Interviewer: The target is the bacterial pyruvoyl-dependent arginine decarboxylase AaxB: MYALPNLVILVNGAAEGETELTAFDNALRKAGIGDLNLIRVSSIVPPGARVSPMPKIPRGSLTPAAYAKAVSSCPGQRIAACVGAGITPEGGVLMEASGACSAAELEERVRRMVEEAMHARGFLEYDLHLASAEHVVERVGSAVAAAVLWHDGATDERDVSKGGGK

The starting minibinder is: QREVLLMKFTSDGETYKLFVRRSEENPNAFWATVKDEDGKFIFGSYARSKKRVKALARVLKENSDEPIEDVLRRVVIELGR

Computed backbone of the complex, before any changes:
């Protein structure tokens, strides 16, 4: 029943909140995924999937995502989150990291993680895409970066194209 | 952070900025980031050569009448070549 995802959507967000959970919720809203029910997945991009801007996803949709989250209530602390996608036509991986550090540091770390995972699978040449967020905490802050896996209904479009009985 | 504003561009009446930062670990490669005018992250990619950065910039510049979502699809295709 579940269609294999054909889209990878990379997003980020950072925000303050009155509590740690509401700071995270606000960061998800800034990233455009705050009204979804995220299902955390580990690390696999299916064959044929492509990077895409965020499509319209109905509120409350069960939405597979790999994501990194940083939350802190320490004023002045720099926090960051990063997600990366290594992609070939035959598939790929998602990797993520977060911490009390700069986004630039995480970007290089995530690049290395993606490279290791891709090489372990025999993908020596691949495209790399990423999203990262960096935030300096004021009271309670969160940074998030996510790779959402989605299916845009290409099967429905293919069915319509082939619906001409051809 | 050594990110440099490479260009501003428009997409369907909105202004965006393309930033690049050279990779410390791969001297021919660049982190390329598109942000809106308020600094919000829109898109990020690792360009493995300066030629790829130029191709990305060309696609962003040449498709100003299209919504950013459609322009970014073209960018992804171009970077995979």
């Amino acid at each position: 029943m579940y269609a294999l995802p054909n889209l990878v959507i990379l997003v980020n967000g950072a925000a303050e909140g009155e509590t740690e959970l509401t700071a995270f919720d606000n960061a998800l809203r800034k990233a455009g995924i705050g009204d979804l029910n995220l299902i955390r997945v580990s690390s696999i991009v299916p064959p044929g999937a492509r990077v895409s801007p965020m499509p319209k996803i109905p509120r409350g949709s069960l939405t597979p995502a790999a994501y990194a989250k940083a939350v802190s209530s320490c004023p002045g602390q720099r926090i960051a989150a990063c997600v990366g996608a290594g992609i070939t036509p035959e598939g790929g991986v998602l990797m993520e990291a977060s911490g009390a550090c700069s986004a630039a540091e995480l970007e290089e770390r995530v690049r290395r993680m993606v490279e290791e995972a891709m090489h372990a699978r025999g993908f020596l040449e691949y495209d790399l895409h990423l999203a990262s967020a960096e935030h300096v905490v004021e009271r309670v802050g969160s940074a998030v970066a996510a790779a959402v896996l989605w299916h845009d209904g290409a099967t429905d479009e293919r069915d319509v194209s082939k619906g001409g009985g051809k | 952070q050594r990110e440099v504003l490479l260009m501003k561009f428009t997409s369907d009446g909105e202004t965006y900025k393309l930033f690049v930062r050279r990779s410390e670990e791969n001297p021919n490669a660049f982190w390329a980031t598109v942000k809106d005018e308020d600094g919000k992250f829109i898109f990020g990619s690792y360009a493995r050569s300066k030629k790829r950065v130029k191709a990305l910039a060309r696609v962003l510049k040449e498709n100003s009448d299209e919504p950013i979502e459609d322009v970014l699809r073209r960018v992804v295709i171009e970077l995979g070549r």

Designer: All structures and effects on binding here are a prediction model's plausible estimates, not measurements.

Interviewer: What happens with Q1F+E24K+F43K?

Designer: Predicted binding is far weaker, and the variant finds no reliable pose. In the starting design, binder Q1 makes no steady contact, loop residue E24 grazes target E108, and strand residue F43 rests on target H129. Losing that aromatic packing may be costly, but the three replacements cannot be judged separately.

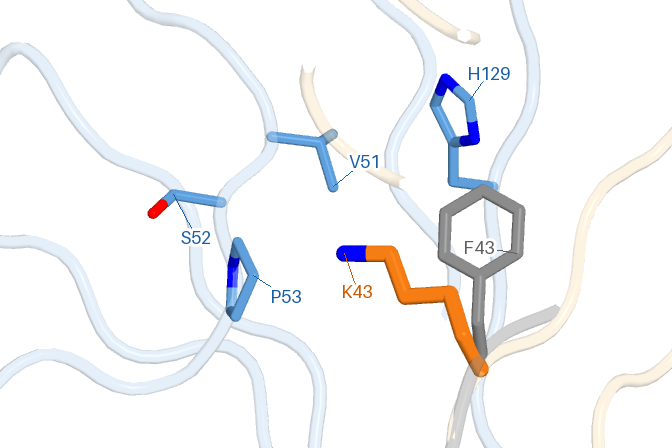
F43K overlaid on the baseline pose near target V51, S52, P53 and H129, with the old side chain gray, the new one orange and target residues blue. Dashes in these pictures mark polar contacts in a single prediction; the text goes by what most predictions agree on, which may be fewer bonds.

Interviewer: And F43L+Y46L+E69D?

Designer: Predicted affinity is much lower, with no dependable placement. Besides F43, this changes binder Y46, which lies against target R111 and L128 and pairs its backbone with L128, and helix residue E69, which touches target P53. Leucine keeps hydrophobicity but lacks a ring's broad face, which could matter at either aromatic position.

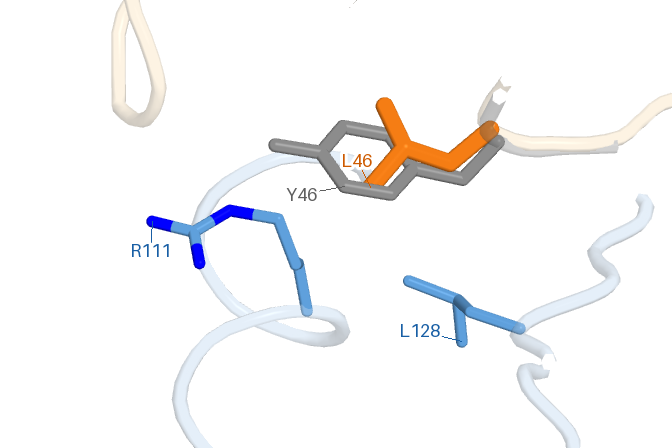
Y46L overlaid on the baseline pose, with target R111 and L128.

Interviewer: What about G44S alone?

Designer: It is predicted to be severely damaging, leaving the pose uncertain. Binder G44 forms a backbone hydrogen bond with target L130, joining the two proteins strand to strand. Such close pairing may leave no room for even a small side chain.

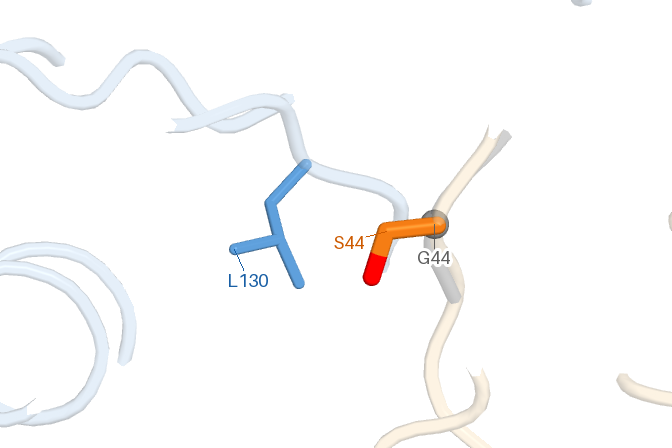
G44S overlaid on the baseline pose, with target L130.

Interviewer: How does F43W fare?

Designer: The modelled interface improves, so this becomes the baseline. Tryptophan covers target H129 as phenylalanine did, but with a larger ring system. Binder F41 adds target L10 and V11 to its contacts, and the G44 backbone gains a hydrogen bond to H129 while binder S45 loses its own. The bigger ring may seat this stretch more snugly.

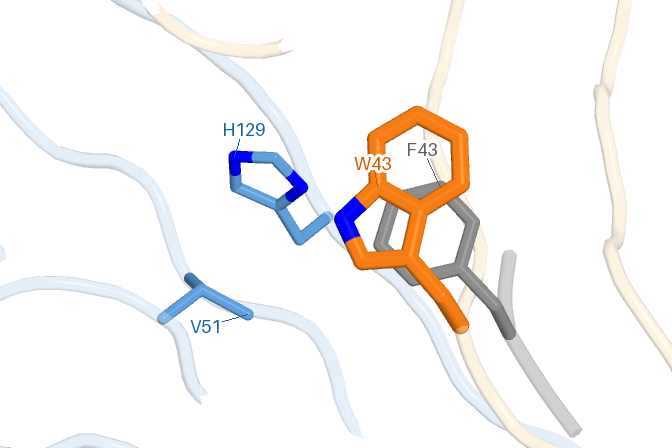
F43W with target V51 and H129.

Interviewer: What does E24K+E25N+K40F do?

Designer: It is predicted to bind far more weakly, with no convincing pose. In the baseline, binder E24 hydrogen-bonds through its backbone to target E108, and E25 forms salt bridges with R111 and R112 on the same target helix. Neutral asparagine cannot make those bridges, a possible cause. Binder K40, in another loop, only brushes the target.

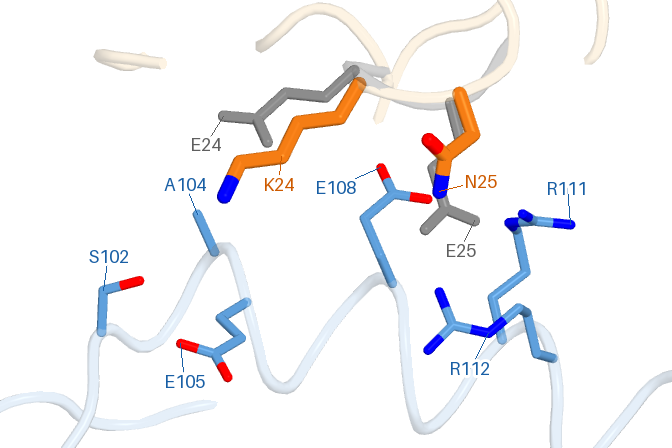
E25N and E24K overlaid on the baseline pose, with target residues including E108, R111 and R112.

Interviewer: And E24R+E25K+L79I?

Designer: The modelled interface deteriorates sharply, and no clear pose emerges. Lysine at binder position 25 would bring positive charge to the target's arginine pair, suggesting repulsion. However, E24 also turns positive, and helix residue L79, which skims target D127, changes too, so E25 is not isolated.

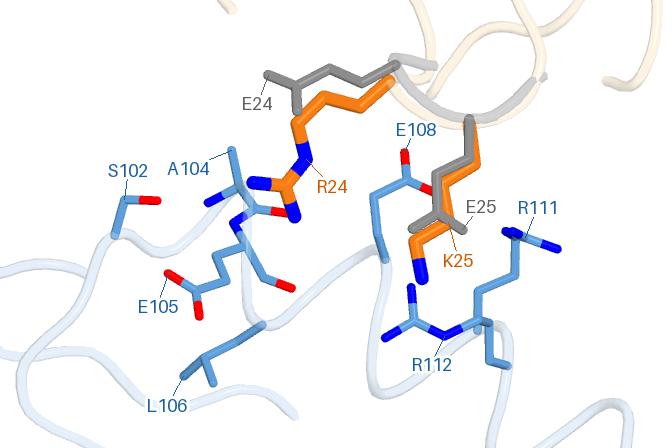
E25K and E24R overlaid on the baseline pose, with target residues including E108, R111 and R112.

Interviewer: What comes of V76P?

Designer: Predicted affinity is higher, and the replacement is carried forward. Valine, in the binder's second helix, only grazes target D127 and H129, whereas proline sits against D127. Binder R52 gains a salt bridge with D127, and binder R73 now touches target L7 and hydrogen-bonds to target S52. Proline usually disrupts helices, so a local bend may be repositioning these contacts.

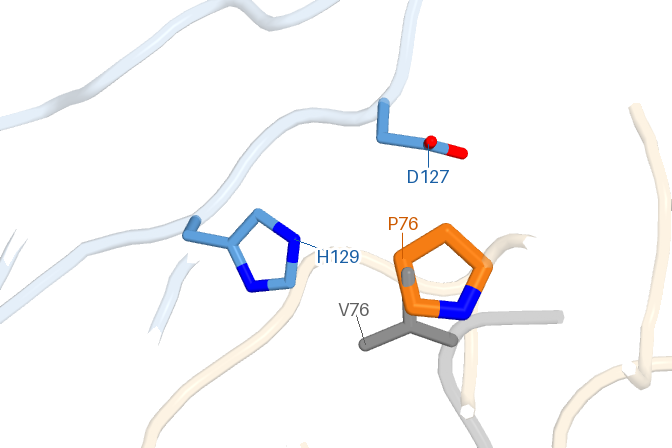
V76P with target D127 and H129.

Interviewer: How about F41L?

Designer: Predicted binding is much weaker, without a trustworthy pose. From its loop, binder F41 spreads across target L10, V11, N12 and A131. Leucine is hydrophobic too, but presumably lacks the size and flat shape to cover that patch.

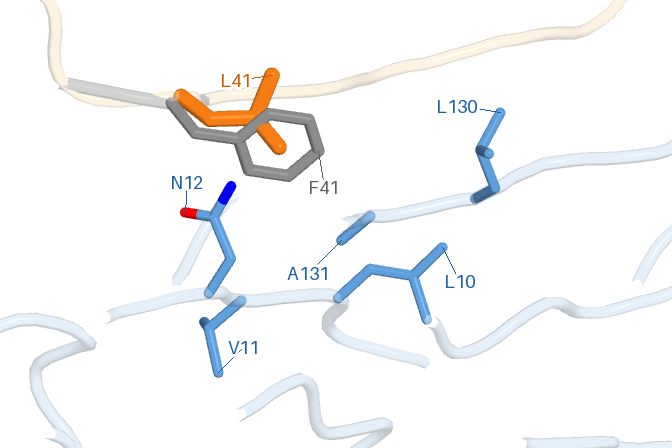
F41L overlaid on the baseline pose, with target L10, V11, N12, L130 and A131.

Interviewer: And S23N+F41Y+R74K?

Designer: The combination is predicted to be very damaging, and its placement is unresolved. Binder S23 hydrogen-bonds to target E108 in the baseline, while R74 has no lasting contact. Asparagine could disturb that bond, or tyrosine's hydroxyl could fit poorly on the largely nonpolar patch under F41. This variant cannot distinguish these possibilities.

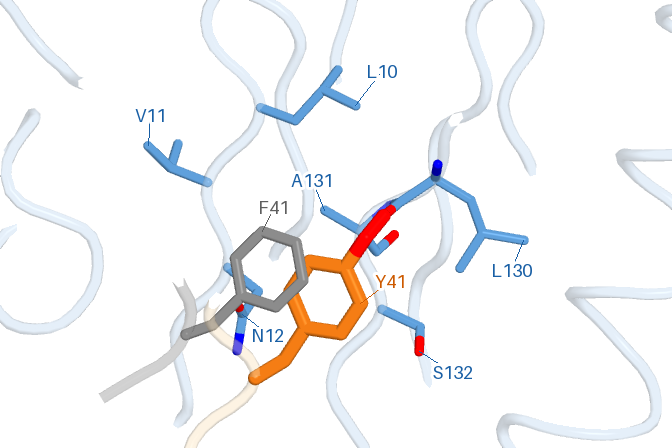
F41Y with target residues including L10, V11, N12 and A131.

Interviewer: What is the outcome of G44D?

Designer: Predicted affinity is far lower, with no settled pose. The baseline's G44 backbone bonds to both target H129 and L130. Aspartate adds bulk and charge, but since neutral serine also fares badly, crowding is the simpler inference.

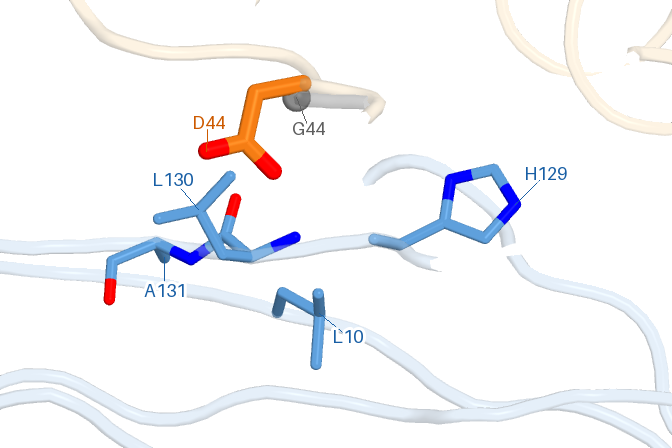
G44D overlaid on the baseline pose, with target L10, H129, L130 and A131.

Interviewer: What about R73H?

Designer: The variant is predicted to bind much more weakly. Binder R73 reaches target L7, R50 and S52 and forms a salt bridge with D152. Histidine only touches and hydrogen-bonds to R50. Binder F41 also loses target V11, and binder L72 loses target P53. Arginine's length and charge seem to outweigh any repulsion from R50.

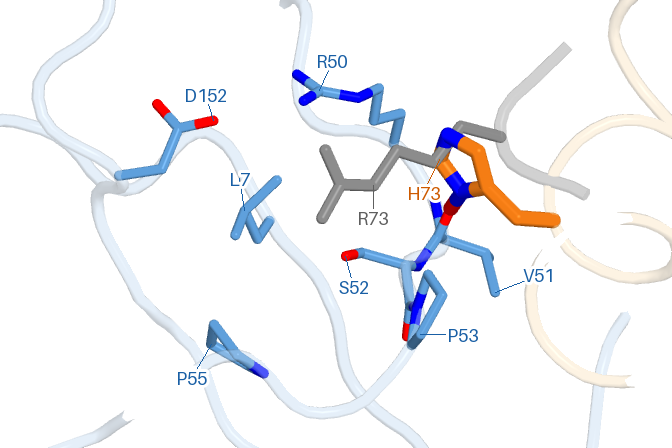
R73H with target residues including L7, R50, S52 and D152.

Interviewer: How does K17E+W31F+S45L turn out?

Designer: It is predicted to be advantageous, and all three join the baseline. On a binder strand, W31 contacts target E107, R111, L128 and L130 and hydrogen-bonds to E108; the smaller phenylalanine lies against E107, E108 and L130. Binder L45 trades serine's hydrogen bond to the target L128 backbone for packing on H129. Position 17 has no steady contact either way.

Binder R21 gains packing on target A104, and E25 on R112, though G44 loses its backbone bond with L130. Better nonpolar fit may offset the lost hydrogen bonds, but no single replacement can take the credit.

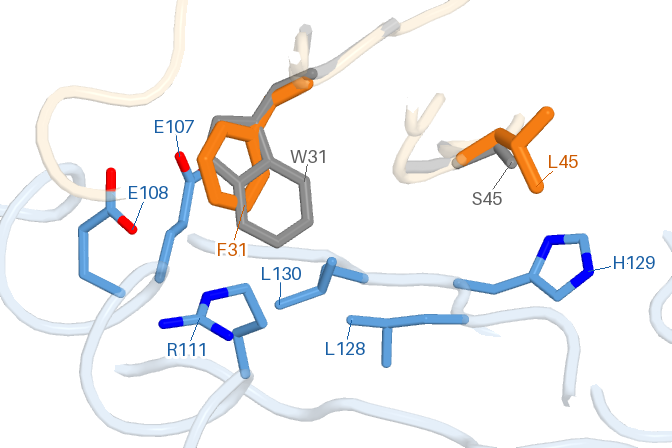
W31F and S45L with target E107, E108, R111, L128, H129 and L130.

Interviewer: And F31W+R48K+E62Q?

Designer: Predicted binding is considerably weaker. The restored tryptophan touches target R111, L128 and L130 but not E107 or E108. Binder loop residue R48 hydrogen-bonds to the target Y126 backbone, which lysine scarcely reaches, and position 62 still has no steady contact. Binder R21 loses target A104, and R73 loses L7 and its bond to S52. Tryptophan is present in earlier baselines, so the lost R48 bond may share the blame.

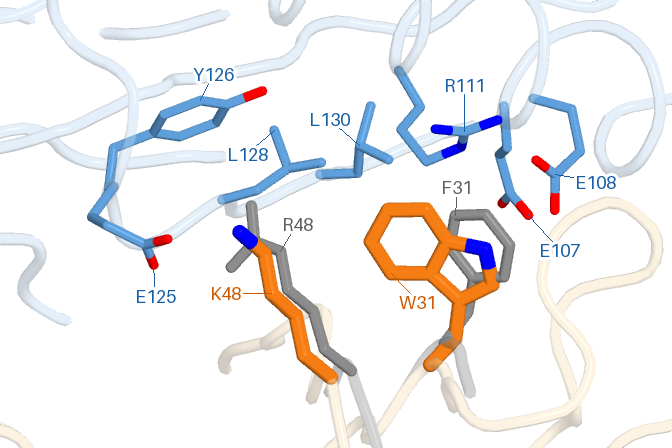
F31W and R48K with target residues including E107, E108, R111, Y126, L128 and L130.

Interviewer: What happens with E25Y+F31Y+L45K?

Designer: The modelled interface deteriorates greatly, and the binder adopts a different pose. Binder Y25 lies on target E115, E116 and H119, without glutamate's bridges to the arginines. Y31 touches only target R111, and K45 leaves H129 to form salt bridges with target E125 and D127. These new pairings apparently do not compensate for the old contacts.

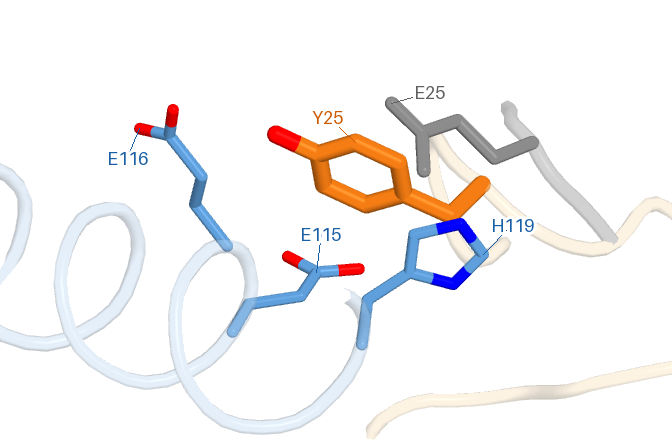
E25Y with the baseline overlaid on the variant's pose, near target E115, E116 and H119.

Interviewer: And G80Y?

Designer: Predicted affinity is much lower. Binder G80, in the terminal loop, has no steady contact, while tyrosine reaches target P89. The pose shifts, costing binder R52 its bridge with target D127 and E25 its packing on R112. Accommodating the ring may pull the binder out of position.

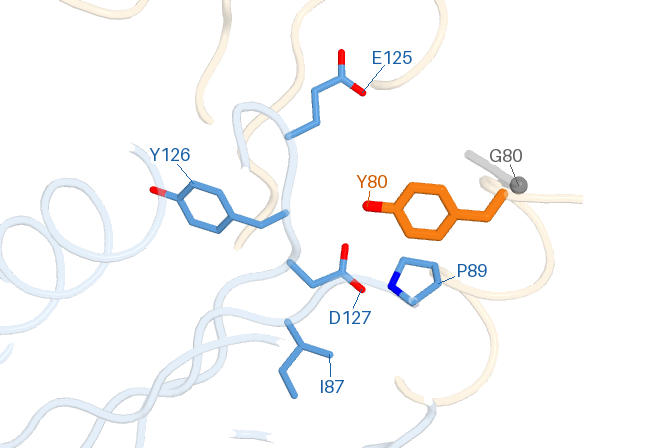
G80Y with the baseline overlaid on the variant's pose, near target I87, P89, E125, Y126 and D127.

Interviewer: Which design is best overall?

Designer: The one carrying K17E+W31F+F43W+S45L+V76P, whose interface is confidently modelled and whose predicted binding is far stronger than the start's: QREVLLMKFTSDGETYELFVRRSEENPNAFFATVKDEDGKFIWGLYARSKKRVKALARVLKENSDEPIEDVLRRVPIELGR

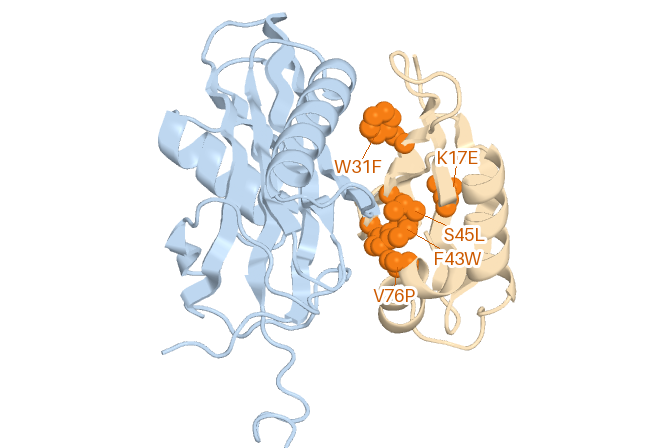
The final complex, with the target pale blue, the binder pale orange and side chains differing from the start as orange spheres.

Interviewer: What does this target want from a binder?

Designer: The predictions favor a strand lying along target D127 to A131. Single replacements support phenylalanine at binder position 41, tryptophan at 43 over target H129, and glycine at 44. They also support arginine at 73, reaching target D152, and proline at 76.

Evidence from combined replacements is less certain. It favors an acidic binder residue 25 facing target R111 and R112, phenylalanine at 31 against the same helix, leucine at 45, tyrosine at 46 for packing on target R111 and L128, and arginine at 48 for the target Y126 backbone.

The predictions argue against a side chain at binder position 44, shrinking 41 or 73, adding bulk at 80 and, more tentatively, removing the negative charge at 25.